User: The surface this nanobody covers is made of one face of a helix, part of the neighbouring sheet and some nearby loops. It belongs to a dodecin domain-containing protein from Actinomycetota. Here are the two sequences to start from.

Target: MHPTRLGHVEERRPSRVLRPGTMPGEEVVMSDYIERGAIKVIEVIGVSTESFEDAVHQAVAKAAESVRGITGIEVTNLSGQVRDGRISQYRAAVKLAFTVR

Starting nanobody: DVQLVESGGGLVQPGGSLRLSCAYSGSVSSITIMDWYRQAPGKERELVAGIAVYRGTYADSTNYADSVKGRFTISRDSAKNTVYLQMNSLKPEDTAVYYCNAKAVSSYRLYDYWGQGTQVTVSS

Predicted complex (target, then binder):
Amino acid sequence: MHPTRLGHVEERRPSRVLRPGTMPGEEVVMSDYIERGAIKVIEVIGVSTESFEDAVHQAVAKAAESVRGITGIEVTNLSGQVRDGRISQYRAAVKLAFTVR
Amino acid sequence: DVQLVESGGGLVQPGGSLRLSCAYSGSVSSITIMDWYRQAPGKERELVAGIAVYRGTYADSTNYADSVKGRFTISRDSAKNTVYLQMNSLKPEDTAVYYCNAKAVSSYRLYDYWGQGTQVTVSS
Repeated sequence: MHPTRLGHVEERRPSRVLRPGTMPGEEVVMSDYIERGAIKVIEVIGVSTESFEDAVHQAVAKAAESVRGITGIEVTNLSGQVRDGRISQYRAAVKLAFTVR
Repeated sequence: DVQLVESGGGLVQPGGSLRLSCAYSGSVSSITIMDWYRQAPGKERELVAGIAVYRGTYADSTNYADSVKGRFTISRDSAKNTVYLQMNSLKPEDTAVYYCNAKAVSSYRLYDYWGQGTQVTVSS
């Protein structure tokens, strides 16, 4: 076989288009449009000693260890443990959506 | 914002090897997931390999599609802000455009970033 021509990429058609490295990121939300199918949701509580945003980061990274294809998140609760007048642990409850195969 | 640039694609014989690179820049500390996807002609884009990125000193966690386990290895060099896909024992079925994807958390939202893709062709 000779010229292998994969000439074209068949992209999913979201409202946003893939572009070389200069495009702003697209927000991935739980309400992203699908016509039919199912979305599985899990909830993970992320924890951090640094910030609520880091707690969310930890939740997403931890979920990615066990599930593939995360398509959206929703932070449902932020809470913290207090010791000696300071937040000693930040907690974020995060729902994570992914498509079911 | 995060920018991604893939490289390393090409033509290779069955049984050969290639290493893809994805250089990432911008708000790199916000990245939580780096993935490689691929799309063959007439097929839907599929997730090939992924890496969960922790902040701090925790080790990254990797995962693979069943069709590539044992042949492909995803890795990250944080000093070079680059994710690699080492592809060994390549088969014609691996022919596709390979895309780098990053997911980042900012302002309690998840954002999705894509590279332009790099062609991998496995053919005699």

What holds them together at the outset?

Advisor: In the model, the nanobody's CDR1 and CDR2 lie mostly along the target's helix, near His57, Ala61 and Glu65. Its CDR3 reaches the target's Phe52 and Glu53, the loop around Glu26 and Glu27, and the strand residue Ile73. Binder Arg55 forms a salt bridge with target Asp54, and binder Arg109 forms one with target Glu27. Everything here, structures and outcomes alike, is computed from modelled interfaces; none of it was measured in an experiment. Nanobody residues are numbered straight along the chain.

User: Take the first candidate, p.Leu110Arg, in CDR3. How does it fare?

Advisor: Predicted binding is far weaker, so the template stays as it was. Leu110 lies against the target's Val28 and Ile73, and its backbone hydrogen-bonds with the backbone of Val28. With arginine, the model no longer settles on a reliable interface. A likely reason is that a charged side chain suits these nonpolar neighbours poorly.

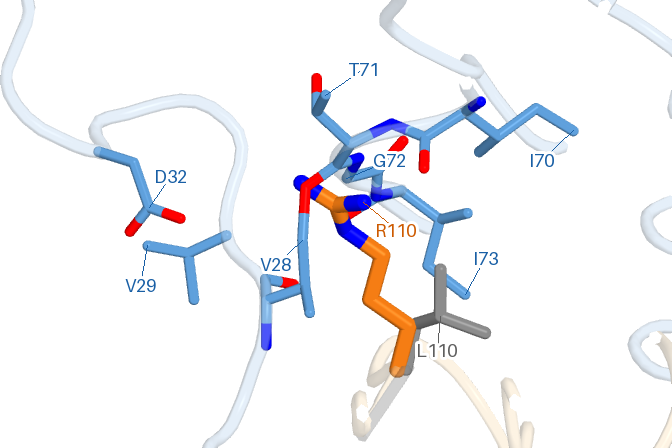
Binder mutation p.Leu110Arg laid onto the earlier design's pose, with the old side chain in gray, the new one in orange and target residues including Val28 and Ile73 in blue. Throughout, dashed lines are the polar contacts of just the one model drawn; the discussion ignores those that don't recur across predictions.

User: Next is p.Ile31Tyr, in CDR1. What happens there?

Advisor: This candidate is a far poorer predicted binder, and the template is kept. Ile31 makes only slight contact with the target's His57, and the tyrosine variant has no dependable modelled interface. So small a contact doesn't explain so large a drop.

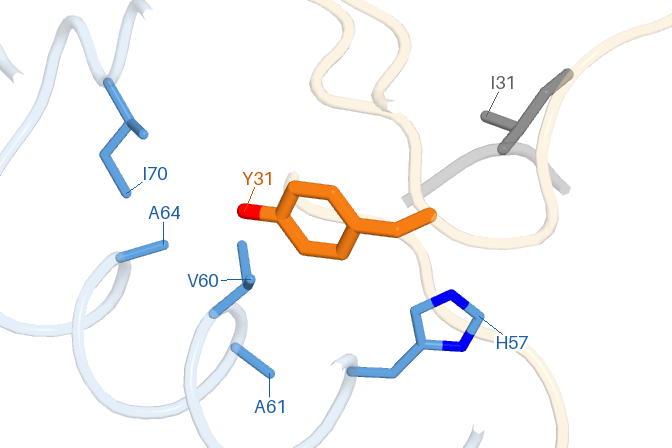
Binder mutation p.Ile31Tyr near the target's His57, Val60 and Ala61.

User: And p.Ser106Gly, a change in CDR3 that removes a small polar side chain?

Advisor: Far weaker predicted binding again, with no change of template. Ser106 only grazes the target's Glu53, and the model gives no trustworthy placement for the glycine version. The contacts leave this result unexplained.

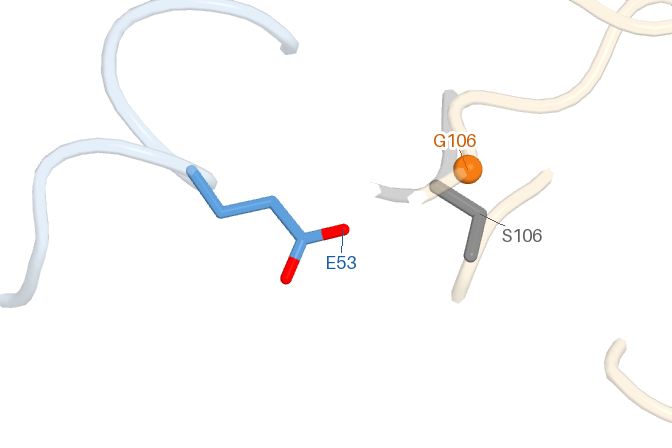
Binder mutation p.Ser106Gly laid onto the earlier design's pose, beside the target's Glu53.

User: Now a double candidate: p.Thr32Tyr in CDR1 with p.Ala52Asn in CDR2. What is the result?

Advisor: Together they give a poorer predicted binder, and the template stands. Thr32 sits against the target's His57 and Val60, while Ala52 rests on the target's Ala61. Neither new side chain has a reliably modelled position. This pair alone can't show which mutation does the harm.

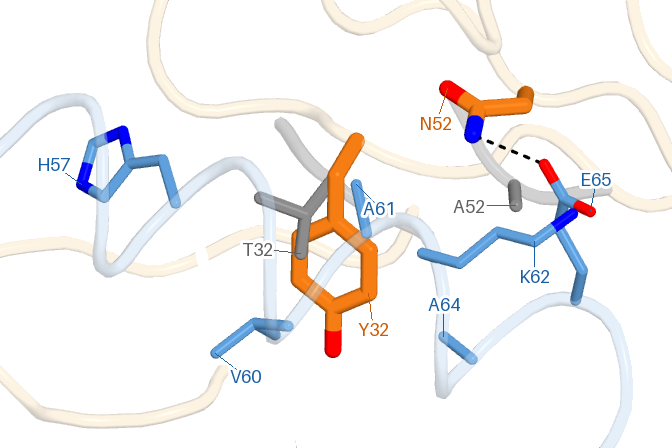
Binder mutations p.Thr32Tyr and p.Ala52Asn near the target's His57, Val60 and Ala61.

User: Then what does p.Thr32Tyr do by itself?

Advisor: On its own it makes predicted binding far weaker, so the template is unchanged. Thr32 loses its modelled place against the target's His57 and Val60, and no dependable interface replaces it. Tyrosine is much larger than threonine, so its bulk may be the problem. Because this mutation fails alone, it probably contributes to the pair's poor result too; what p.Ala52Asn adds stays open.

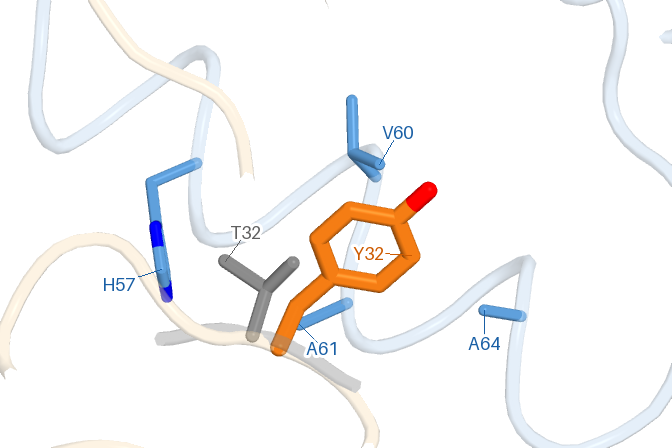
Binder mutation p.Thr32Tyr, with the target's His57, Val60 and Ala61.

User: What about two tyrosines in CDR3, p.Val105Tyr and p.Leu110Tyr?

Advisor: The pair is a far poorer predicted binder than the template, which is retained. Val105 sits on the target's Val56 and Val60, and Leu110 on Val28 and Ile73. All four target residues are nonpolar, so larger, more polar side chains may suit them less well. The model finds no settled interface, and the two effects can't be separated.

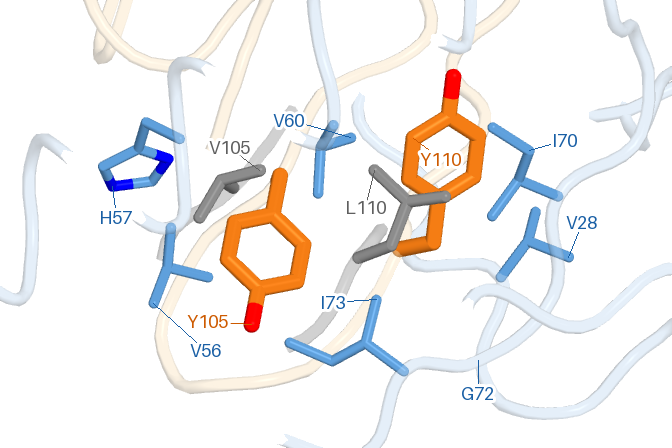
Binder mutations p.Val105Tyr and p.Leu110Tyr, near the target's Val28, Val56, Val60 and Ile73.

User: Next, p.Asp112Leu, also in CDR3. Does swapping an acid for a nonpolar side chain matter?

Advisor: It does: predicted binding is stronger, and this candidate becomes the new template. Asp112 had a backbone-to-backbone hydrogen bond with the target's Glu26 and lay against Val28. Leu112 has only light contact with the target's Arg16, Ile70 and Thr71. One plausible benefit is removing a negative charge from near the acidic Glu26. The pose also shifts: binder Thr32 now meets target Ala61, and binder Tyr54 gains a hydrogen bond to target Asp54, while the backbone hydrogen bond from binder Val53 to target His57 is lost.

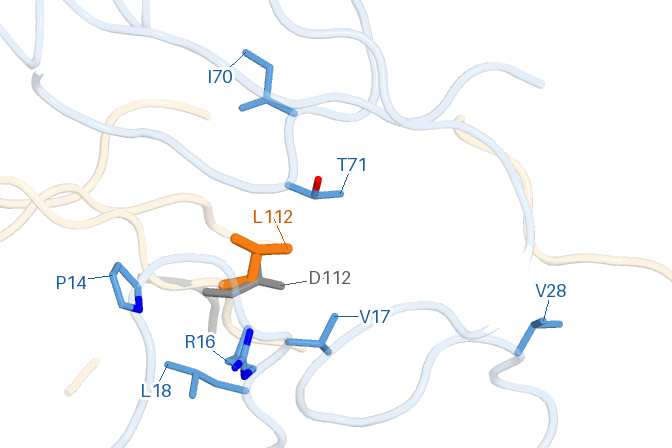
Binder mutation p.Asp112Leu, with the target's Arg16, Ile70 and Thr71 nearby.

User: With Leu112 in place, what does p.Tyr54Thr do in CDR2?

Advisor: It weakens predicted binding, and the template holds. Tyr54 hydrogen-bonds to the target's Asp54 and lies against Asp54 and His57; Thr54 makes only faint contact with Ala61. The smaller side chain, without an aromatic ring, probably can't cover the same surface. Elsewhere, binder Arg55 gains contact with target His57 but loses its salt bridge with Glu50.

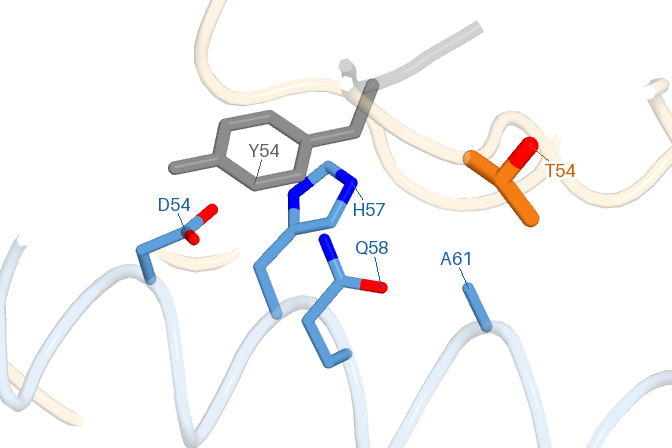
Binder mutation p.Tyr54Thr, beside the target's Asp54, His57 and Ala61.

User: And p.Ala52Val, a slightly larger nonpolar residue in CDR2?

Advisor: This is a far better predicted binder, and it is carried forward as the template. Both alanine and valine rest on the target's Ala61. Valine's extra nonpolar surface plausibly suits that spot, although the listed contacts hardly account for so large a gain. The pose shifts too, and binder Ser61 loses its contact with target Glu65.

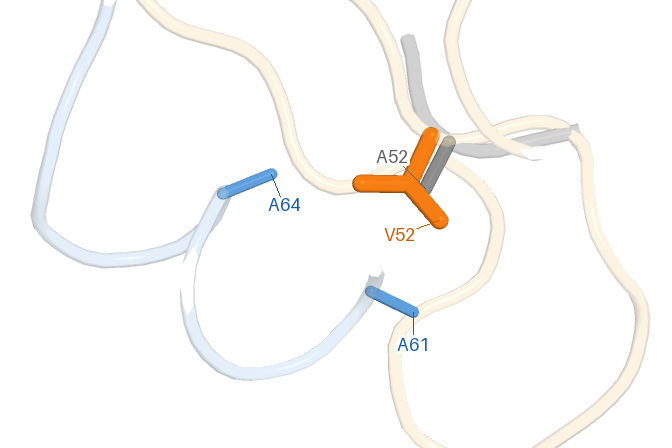
Binder mutation p.Ala52Val against the target's Ala61, with Ala64 nearby.

User: Now a pair, p.Tyr58Phe in CDR2 and p.Tyr108Leu in CDR3. How does it compare?

Advisor: Predicted binding is about the same, so the template remains. Tyr58 touches the target's Ala61 and Lys62, whereas Phe58 has no lasting contact. Tyr108 covers Phe52, Glu53, Val56 and Leu78; Leu108 keeps only Phe52 and Glu53. The lost contacts would suggest a penalty, yet none appears, and the contacts don't say why. Nor can the pair reveal whether one mutation offsets the other.

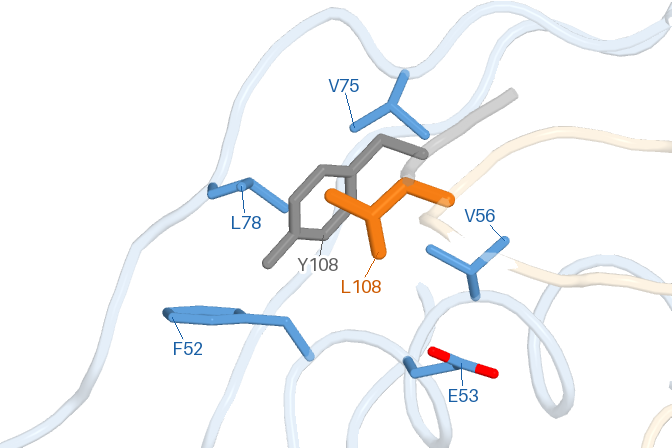
Binder mutation p.Tyr108Leu near the target's Phe52, Glu53, Val56 and Leu78.

User: What about p.Ser30His, in CDR1?

Advisor: It makes next to no difference to predicted binding, and the template is kept. The backbone of residue 30 hydrogen-bonds to the target's His57 before and after the change. Since that bond doesn't come from the side chain, the swap may matter little.

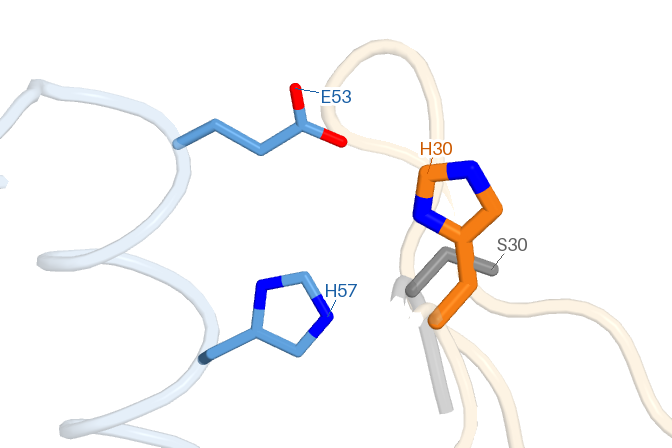
Binder mutation p.Ser30His, with the target's Glu53 and His57.

User: And p.Tyr113His, towards the end of CDR3?

Advisor: Predicted binding is again roughly level, leaving the template in place. Tyr113 has no lasting contact with the target in this template, and His113 only brushes Glu26. With so little at stake there, a neutral result is reasonable. Binder Ile33 does lose its contact with target Val60 as the pose shifts.

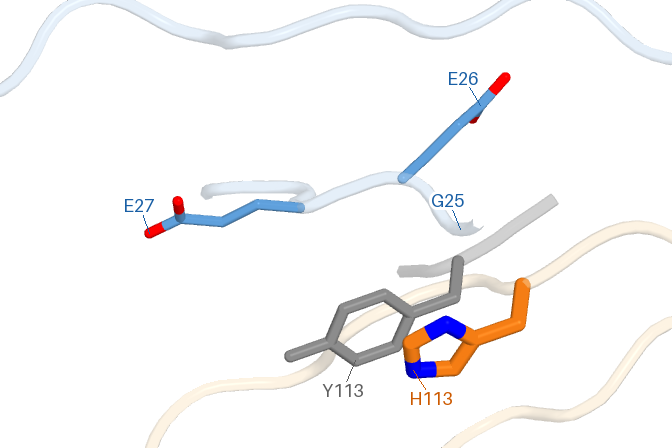
Binder mutation p.Tyr113His near the target's Gly25, Glu26 and Glu27.

User: Another double: p.Tyr54Ala in CDR2 and p.Arg109Pro in CDR3. What comes of it?

Advisor: The combination is a far poorer predicted binder, and the template survives. Alanine removes the ring that lies against the target's Asp54 and His57, along with the hydrogen bond to Asp54. Arg109 has only marginal contact with Ile73 in this template. Losing Tyr54's contacts may well contribute, but the variant has no reliable modelled interface and the pair doesn't divide the blame.

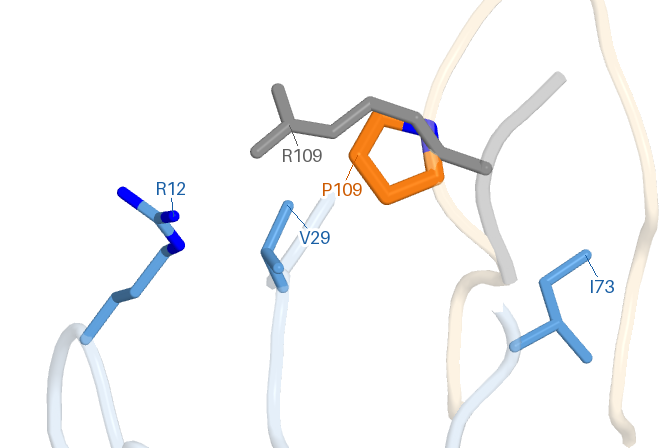
Binder mutation p.Arg109Pro laid onto the earlier design's pose, near the target's Arg12, Val29 and Ile73.

User: Next come p.Thr57Pro in CDR2 and p.Tyr111Trp in CDR3, together. Where do they lead?

Advisor: They lead to stronger predicted binding, and both mutations enter the new template. Neither original side chain has a lasting contact with the target. Pro57 comes just within reach of Gln58, while Trp111 lies against Glu27, perhaps because its larger aromatic surface covers more of the loop. Binder Tyr54 also gains contact with target Gln58, and binder Ser61 a hydrogen bond to target Glu65. The credit belongs to the pair, as neither mutation is tested alone.

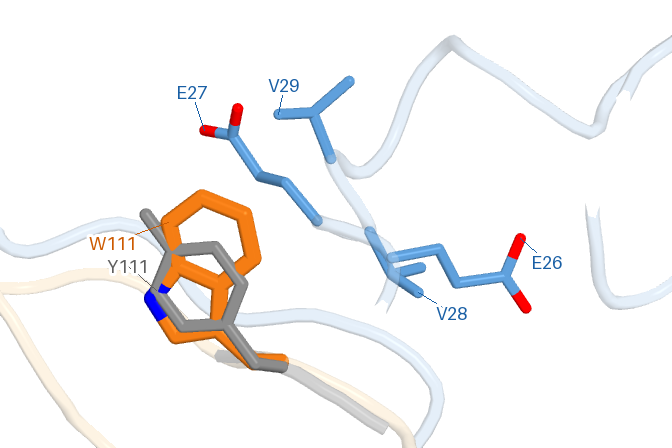
Binder mutation p.Tyr111Trp beside the target's Glu26, Glu27 and Val28.

User: On that template, what does p.Tyr113Arg do?

Advisor: Little changes: predicted binding is about equal, and the template stays. Tyr113 now lies against the target's Pro24, a contact that Arg113 gives up for a faint one with Glu26. Arginine's positive charge should suit that acid, which may help balance the loss. Binder Tyr58 also loses contact with target Glu65.

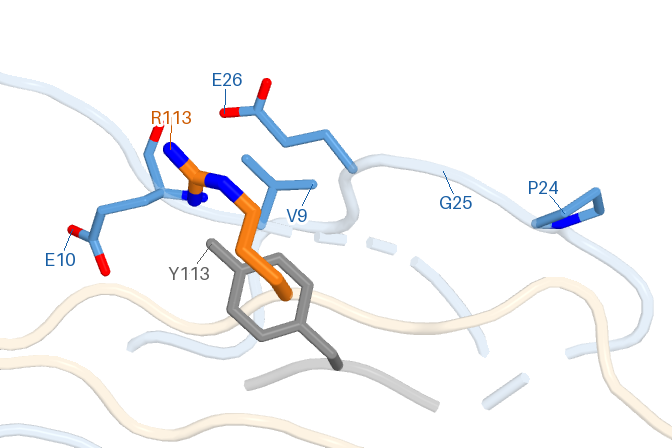
Binder mutation p.Tyr113Arg, with the target's Pro24, Gly25 and Glu26.

User: What if p.Thr32Asn in CDR1 is combined with p.Leu110Arg in CDR3?

Advisor: Predicted binding becomes far weaker, and the template is retained. Thr32 hydrogen-bonds to the target's His57 and touches Val60 and Ala61; Leu110 sits on Gly72 and Ile73. The model offers no dependable interface for either replacement. Arginine at 110 also failed alone on the starting design, so its charge is a likely contributor here, but the part played by Asn32 is unknown.

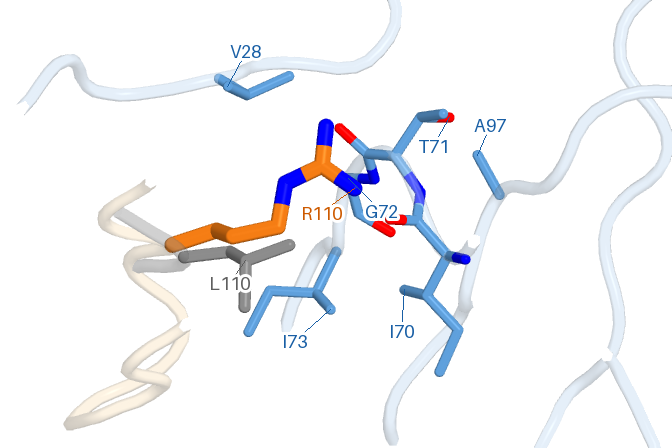
Binder mutation p.Leu110Arg laid onto the earlier design's pose, near the target's Ile70, Gly72 and Ile73.

User: And p.Tyr54Arg in CDR2, paired with p.Trp111Tyr in CDR3?

Advisor: This pair is a far poorer predicted binder, so the template is unchanged. Arg54 forms a salt bridge with the target's Glu65 but gives up Tyr54's contacts with Asp54, His57 and Gln58. Tyr111 leaves Glu27 and lies along Met23 to Glu26 instead. Binder Arg55 also loses its salt bridge with target Glu50. The new charge pairing evidently doesn't make up for the rest, though the two mutations' shares can't be told apart.

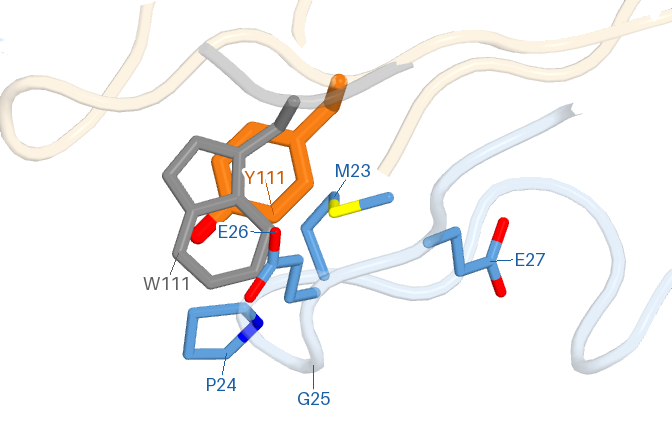
Binder mutation p.Trp111Tyr beside the target's Met23, Pro24, Glu26 and Glu27.

User: Which design stands as the best overall, then?

Advisor: It is the template carrying p.Asp112Leu, p.Ala52Val, p.Thr57Pro and p.Tyr111Trp, a far better predicted binder than the starting nanobody.

Best design: DVQLVESGGGLVQPGGSLRLSCAYSGSVSSITIMDWYRQAPGKERELVAGIVVYRGPYADSTNYADSVKGRFTISRDSAKNTVYLQMNSLKPEDTAVYYCNAKAVSSYRLWLYWGQGTQVTVSS

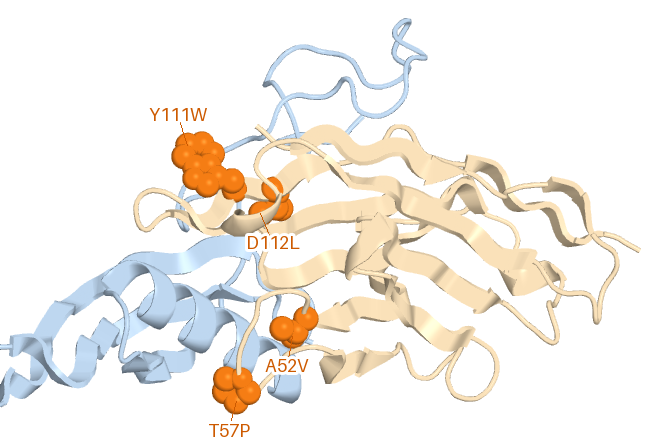
The whole final complex, with the target in pale blue, the binder in pale orange and the side chains that differ from the start as orange spheres.

User: So what does this target want from a binder?

Advisor: Along the helix, the predictions favor a tyrosine at binder position 54, facing the target's Asp54, His57 and Gln58. Threonine there is weaker by itself, and alanine and arginine both appear in failed pairs. Position 52 favors a compact nonpolar side chain, valine over alanine, against Ala61. Position 32 favors threonine beside His57; tyrosine fails alone, while asparagine is untested alone. Binder Arg55 pairs with the acidic Glu50 and Asp54 in the final model, which makes it sensible to keep, though no candidate tests it.

In CDR3, position 110 favors leucine near Ile73, and arginine is the clearest thing to avoid. Valine at 105 suits its nonpolar surroundings, but its only replacement came in a pair. Leucine is favored over aspartate at 112, near the acidic Glu26. Tryptophan at 111 looks promising against Glu27, with the doubt that it arrived together with Pro57.

Positions 30 and 113 tolerate the changes tried, and so do 58 and 108 when changed together. Positions 31 and 106 are best left alone: their contacts are slight, yet the single changes tried there are predicted to be very costly, for reasons the contacts don't reveal.